The target is the (S)-ureidoglycine aminohydrolase cupin domain-containing protein.

Target sequence: MTTPNFLSVDTDSVEPEAGAPAPDRLISGDPKFRTWNVEERDGGLYAGIWESTPGKWRIVYDEWEFCHILSGVSVISEDGGEARTVRAGDSFVLRPGFKGSWEVLETTRKEYVIKL

Starting nanobody, numbered sequentially along the chain: QVQLVESGGGLVQAGGSLRLSCAASGFKSRLGIIGWYRQAPGKQRELVAAIYSGGYTTYGDSVKGRFTISRGNAKNTVYLQMNSLSVEDTAVYYCARIPFFAAGMLLPNDADYWGQGTQVTVSS

Co-folded model of the target and the binder:
Amino acid sequence: MTTPNFLSVDTDSVEPEAGAPAPDRLISGDPKFRTWNVEERDGGLYAGIWESTPGKWRIVYDEWEFCHILSGVSVISEDGGEARTVRAGDSFVLRPGFKGSWEVLETTRKEYVIKL
Amino acid sequence: QVQLVESGGGLVQAGGSLRLSCAASGFKSRLGIIGWYRQAPGKQRELVAAIYSGGYTTYGDSVKGRFTISRGNAKNTVYLQMNSLSVEDTAVYYCARIPFFAAGMLLPNDADYWGQGTQVTVSS
Repeated sequence: MTTPNFLSVDTDSVEPEAGAPAPDRLISGDPKFRTWNVEERDGGLYAGIWESTPGKWRIVYDEWEFCHILSGVSVISEDGGEARTVRAGDSFVLRPGFKGSWEVLETTRKEYVIKL
Repeated sequence: QVQLVESGGGLVQAGGSLRLSCAASGFKSRLGIIGWYRQAPGKQRELVAAIYSGGYTTYGDSVKGRFTISRGNAKNTVYLQMNSLSVEDTAVYYCARIPFFAAGMLLPNDADYWGQGTQVTVSS
């Protein structure tokens, strides 16, 4: 048996999961998520595409996540620290223990790699 | 319509075992994370175990080594095998779904769908 060793990450290969922030994490707006989890591997490894409409919510990370912004404008703020505006072409990592907020100013789409 | 239905609860003697089932239906997309939570009388609802769509599992400290969460052949069924039960495990057990990007600490308020619960009673 042979499996493909190349996987494209795009929005055409899987049905997206709809979502929203939990109500007690919502700060403002009515953000709506779509998530295309294209790669799901044993050991908690995930890769895909995520999108959110405008809004702001509290984030608390127990995972490691690499993000690459494809489109839109968001602001990521860390508790007790700095706010960072991210736009198309920006890449960054959120590490386990990150606490703060994600605000979508313009509908934001990102690619991600997550390790749990 | 989205539904999570628990089954398999009941009365069991201490040291015994039970297997709970959570059947999910009506979801139009992947399930994300399915978790088992429990609430004993007078206590807050707490995480017991969770399984991610890719197979990653996590457990509450008090059940680690005794309980095993798994996914059935049909992707829409999740099991909780509970071994070495003690009176302290007596609670209503709930199945819950957490969307993948809504998961923070897997707190009860992170879930967007809940089952109605199944009673587990462990007698001494």

All structures and binding changes here are computational predictions, unconfirmed by measurement.

## Round 1: F100

Q: Would the F100->I variant be preferred over the starting nanobody, our first baseline?

A: No, the baseline is predicted to bind better. In the binder's CDR3, F100 rests against target N37, Y46 and I114. Isoleucine is also hydrophobic but may not cover that surface as a flat ring does. The variant cannot be placed reliably, so its contacts are unknown.

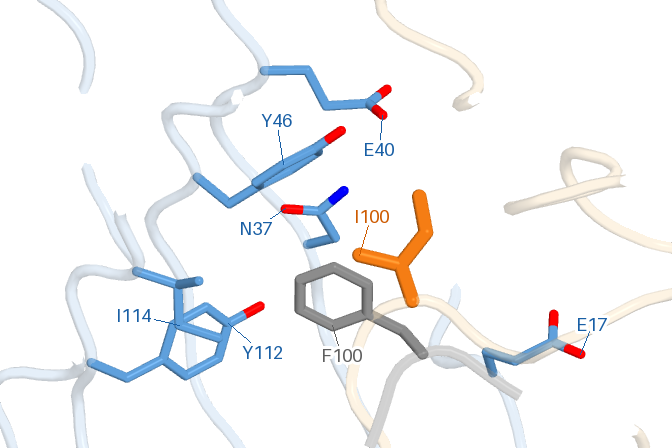
F100->I near target N37, Y46 and I114, with the old side chain gray, the new one orange and target residues blue. Only one of the repeated predictions is pictured each time, with dashes for its possible hydrogen bonds; the discussion ignores those that don't recur across predictions.

## Round 2: G54

Q: Would G54->I make binding weaker or stronger?

A: Weaker, the prediction says. The backbone of G54, in CDR2, hydrogen-bonds to target Y46. The variant has no dependable structure, but a branched side chain could crowd this close approach.

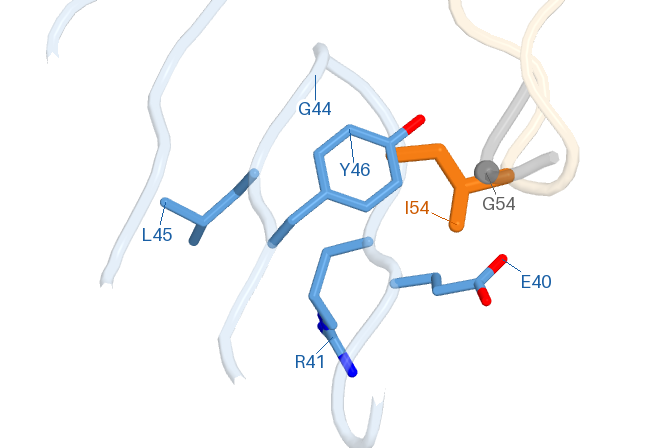
G54->I laid onto the baseline pose, near target E40, G44 and Y46.

## Round 3: R30 and D110

Q: Before R30->G with D110->Y is ordered, does the pair hurt binding?

A: Yes, predicted binding suffers. R30 in CDR1 forms a salt bridge with target E40 and a hydrogen bond to the target's N37 backbone, while D110 in CDR3 pairs with target R25. Both binder charges disappear, and no trustworthy pose emerges. Either loss could be responsible.

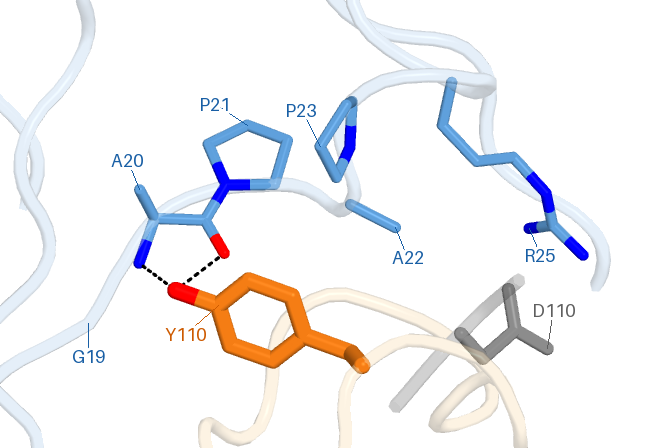
D110->Y beside target A22, P23 and R25.

## Round 4: Y52

Q: How is binding affected by Y52->F?

A: Hardly at all in the prediction, so the baseline stays. Either ring at this CDR2 position lies against target L116, suggesting that the hydroxyl adds little.

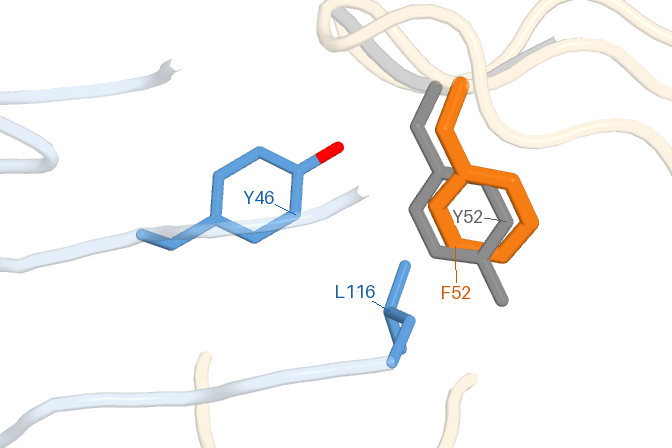
Y52->F beside target Y46 and L116.

## Round 5: F100 and G104

Q: Would a variant with F100->Q and G104->Y be preferred over the baseline?

A: No, the baseline is predicted to bind far better. Glutamine replaces the ring that meets target N37, Y46 and I114, and tyrosine adds bulk where G104 only grazes target R25 and V60. Lost packing and crowding are both plausible, but the variant's placement is uncertain and the two effects cannot be separated.

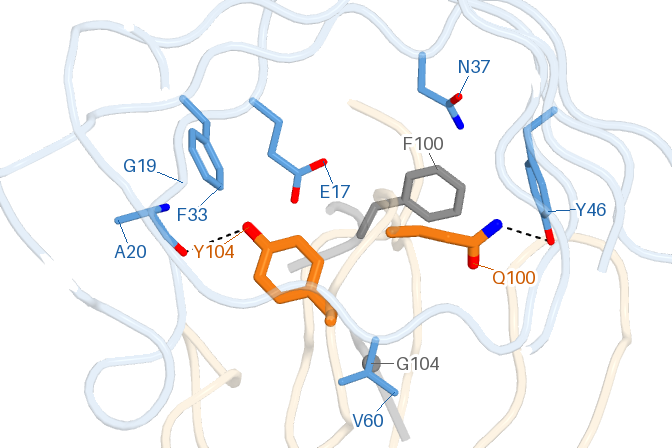
F100->Q and G104->Y with target F33, N37, Y46 and V60.

## Round 6: N109

Q: Would N109->W bind the target more weakly or more strongly?

A: Probably neither; computed binding is roughly equal, and the baseline stands. N109 in CDR3 hydrogen-bonds to target D24, whereas tryptophan only brushes target A22 and D24. That bond appears dispensable.

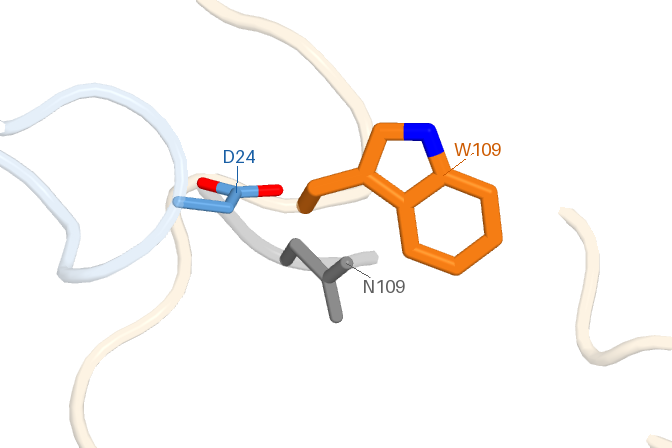
N109->W beside target D24.

## Round 7: A103

Q: Before A103->R is ordered, does it hurt binding?

A: No, it is predicted to help, and it joins the baseline. A103 in CDR3 scarcely reaches target E63. Arginine forms salt bridges with target E63 and E65 and lies against I114, which probably outweighs the nearby positive charge of target K110. Elsewhere, binder Y52 gains contact with target Y46, while binder G54 loses its hydrogen bond to that residue.

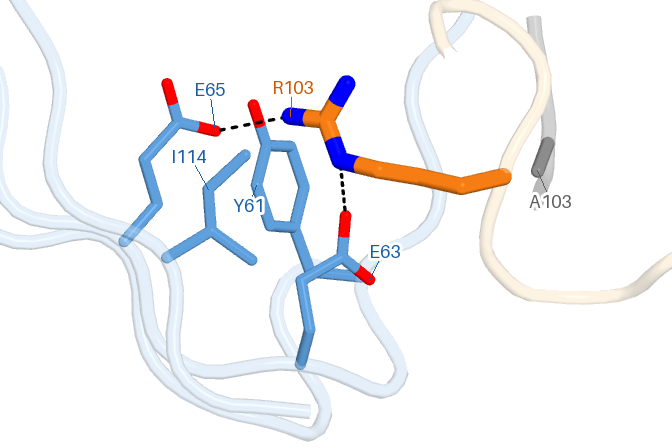
A103->R among target Y61, E63, E65 and I114.

## Round 8: G54

Q: How is binding affected by G54->Y?

A: Very negatively, by prediction. In the current baseline, G54 makes a backbone-to-backbone hydrogen bond with target D42. A ring may not fit where the chains run so close, though there is no reliable pose to confirm this.

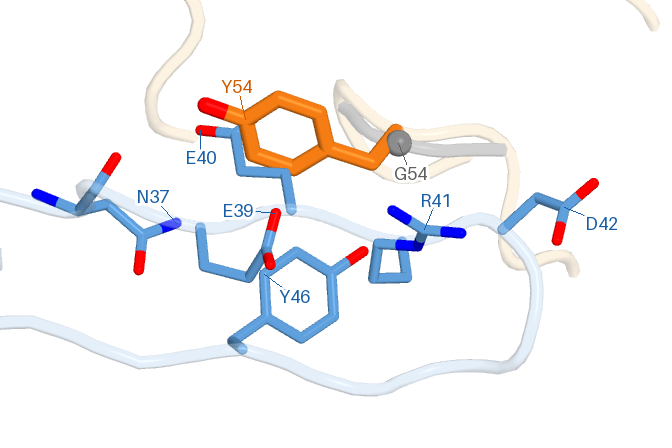
G54->Y laid onto the baseline pose, near target E40, D42 and Y46.

## Round 9: M105

Q: Would M105->V be preferred over the baseline for engaging the target?

A: No, neither is predicted to bind better, so methionine stays. Both side chains at this CDR3 position sit against target V60, and the shorter one seems sufficient.

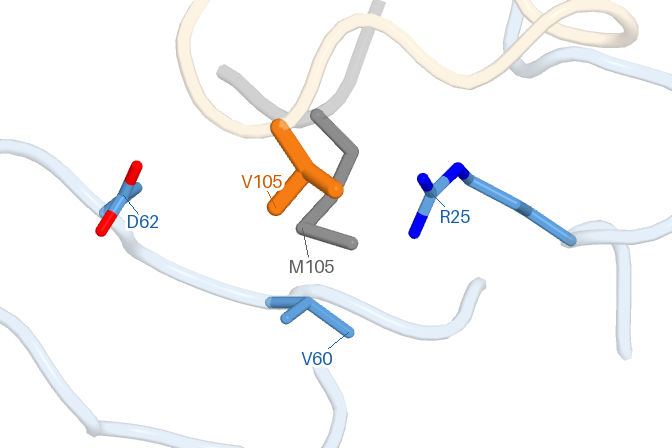
M105->V near target R25, V60 and D62.

## Round 10: G54

Q: Would G54->W make binding weaker or stronger?

A: Much weaker, according to the prediction, and no convincing pose is found. G54 bonds to the backbone of target D42, and all three larger replacements fare worse. The loop probably needs glycine's small size or its unusual backbone freedom.

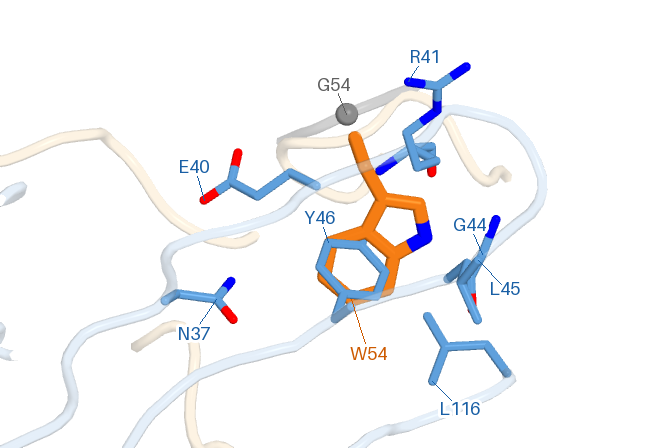
G54->W laid onto the baseline pose, near target E40, Y46 and L116.

## Round 11: S53 and D110

Q: Before ordering S53->G with D110->R, should we expect a cost to binding?

A: Yes, modelled binding suffers. Glycine at CDR2 position 53 keeps the backbone bond to target Y46 but loses serine's hydrogen bond to target E40. R110 touches target A22 and pairs with D24, yet faces target R25 with a like charge where aspartate made a salt bridge. Binder R30 gains a bond to the target's V38 backbone, while binder F100 and M105 lose contact with target Y112 and V60, respectively. Neither mutation can be blamed alone.

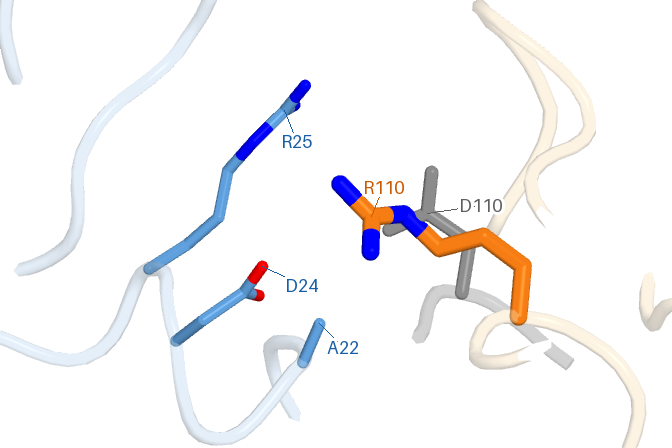
D110->R beside target A22, D24 and R25.

## Round 12: R97 and F100

Q: How is binding affected by R97->P with F100->V?

A: Predicted binding falls sharply. Proline cannot replace the salt bridge from R97 to target E17 and may distort the base of CDR3. Valine offers less surface than the ring lying against target N37, Y46, Y112 and I114. Either could matter, and the variant's binding geometry is unresolved.

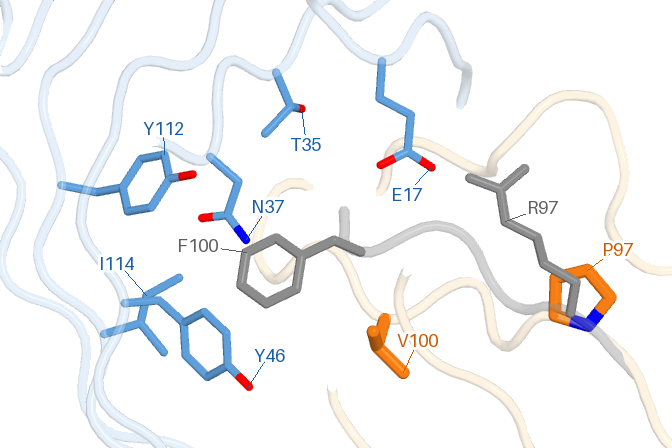
R97->P and F100->V laid onto the baseline pose, near target E17, Y46 and Y112.

## Round 13: A102 and N109

Q: Would a variant with A102->R and N109->G be preferred over the baseline?

A: Yes, it is predicted to bind better, and both mutations carry forward. A102 in CDR3 has no lasting target contact, whereas arginine hydrogen-bonds to the target's A20 backbone and rests on A22. G109 gives up asparagine's hydrogen bond and most of its contact with target D24. The new arginine contacts could explain the gain, but neither mutation is tested alone.

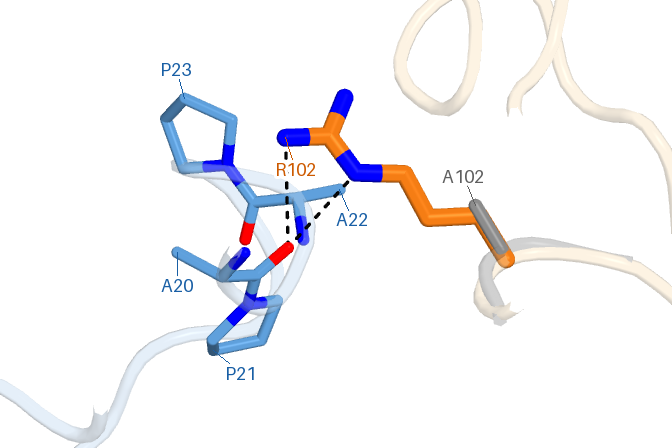
A102->R along target A20, P21, A22 and P23.

## Round 14: F101

Q: Would F101->K bind the target more weakly or more strongly?

A: Far more weakly, as computed. F101 in CDR3 covers target E17, A18, G19 and F33. A flexible, charged lysine is probably a poor substitute for a ring lying across these strands, although the variant cannot be positioned with confidence.

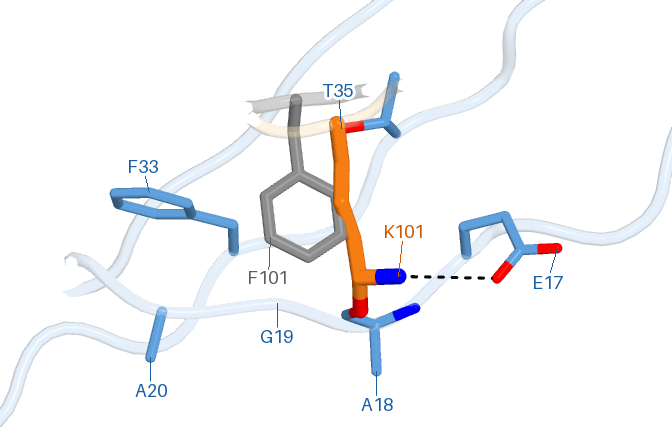
F101->K near target E17, A18, G19 and F33.

## Round 15: G109

Q: Before G109->K is ordered, does it hurt binding?

A: Yes, predicted binding suffers greatly. Glycine only skims target A22 and D24. Lysine lies against target D24 but brings its positive charge near target R25, and binder D110 no longer sits close to target D24. Since bulky tryptophan is tolerated here in round 6, repulsion is a likelier cause than size.

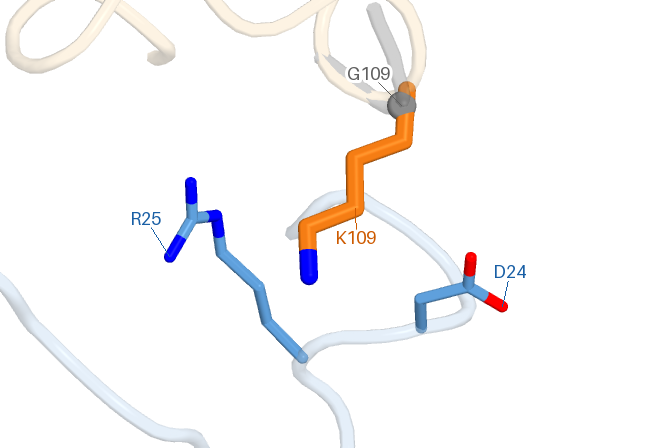
G109->K beside target D24 and R25.

## Round 16: Y52 and Y56

Q: How is binding affected by Y52->G with Y56->F?

A: Very negatively, in the prediction. Glycine removes the ring that meets target Y46 and L116, leaving only a light touch on Y46. F56, also in CDR2, keeps contact with target G44 and L116 but loses G43, and binder R103 gains contact with target L116. The missing ring is the larger structural change, though its effect is not isolated.

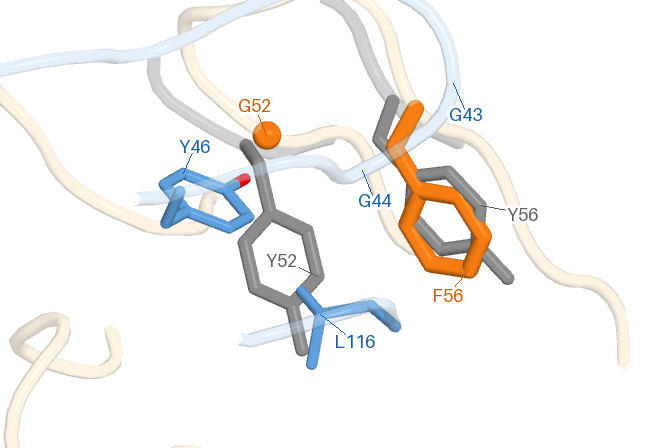
Y52->G and Y56->F with target G43, G44, Y46 and L116.

## Round 17: R102 and L107

Q: Would a variant with R102->L and L107->M be preferred over the baseline?

A: No, the baseline is expected to bind far better. Leucine's side chain cannot hydrogen-bond to the target's A20 backbone and only grazes that loop. M107 loses a faint contact with target R25, and binder F101 loses contact with target A18. This fits a useful role for R102 without proving it.

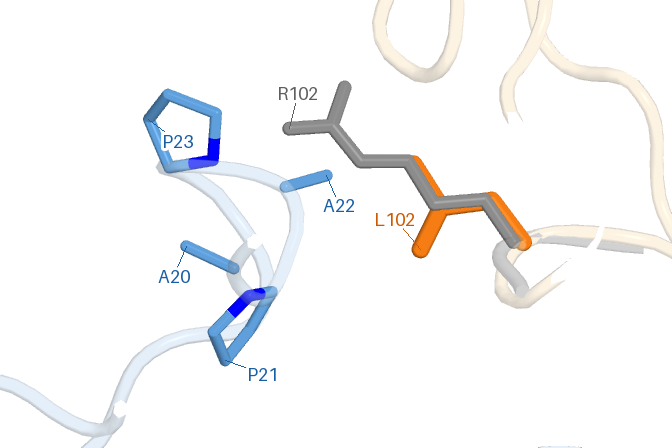
R102->L along target A20, P21, A22 and P23.

## Round 18: T58

Q: Would T58->K make binding weaker or stronger?

A: Stronger, the prediction says, and this variant becomes the baseline. T58 in CDR2 makes no consistent target contact. The longer, positive lysine reaches target D62, and the resulting salt bridge probably accounts for the gain.

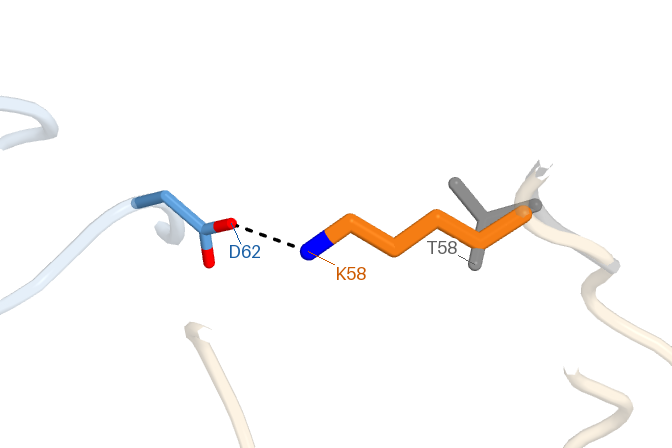
T58->K beside target D62.

## Round 19: R102 and M105

Q: Before ordering R102->Y with M105->V, should we expect a cost to binding?

A: Yes, computed binding suffers. Tyrosine keeps the bond to the target's A20 backbone, adds one to A22, and lies against target P21, A22 and R25. V105 retains contact with target V60 and D62 and gains a backbone bond to target R25. Binder R30 loses packing against target E40, and binder D110 is no longer near target D24. These mostly favorable changes do not explain the decline. M105->V is neutral on an earlier baseline, which points tentatively to the loss of arginine.

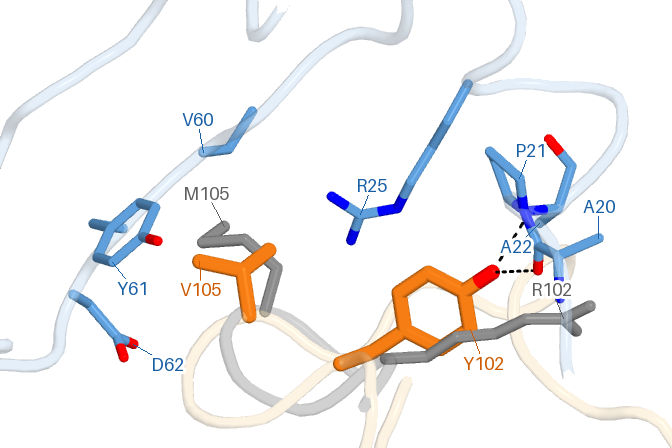
R102->Y and M105->V with target A20, A22, R25, V60 and D62.

## What this target wants

The best design carries T58->K, A102->R, A103->R and N109->G, and is predicted to bind far better than the start.

Its sequence: QVQLVESGGGLVQAGGSLRLSCAASGFKSRLGIIGWYRQAPGKQRELVAAIYSGGYTKYGDSVKGRFTISRGNAKNTVYLQMNSLSVEDTAVYYCARIPFFRRGMLLPGDADYWGQGTQVTVSS

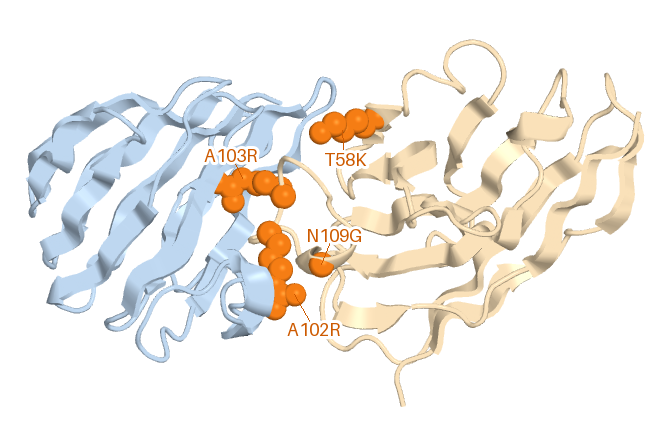
The final complex, with the target pale blue, the binder pale orange and side chains that differ from the start as orange spheres.

The predictions favor an aromatic core. Binder F100 meets target N37, Y46, Y112 and I114, F101 covers target F33 and the neighboring strand, and rings at binder positions 52 and 56 lie against target L116.

Around that core, they favor long, positive side chains that reach acidic partners: R103 for target E63 and E65, and K58 for target D62. R30 and R97 pair with target E40 and E17, and R102 bonds to the target's A20 backbone, though these three are only changed alongside other mutations. The same caution applies to keeping binder S53 for target E40 and binder D110 for target R25.

The predictions tolerate phenylalanine at binder position 52, valine at 105 and tryptophan at 109. They argue against bulky residues at 54, removing the rings at 100 or 101, and placing positive charge near target R25 from position 109 or, less certainly, 110.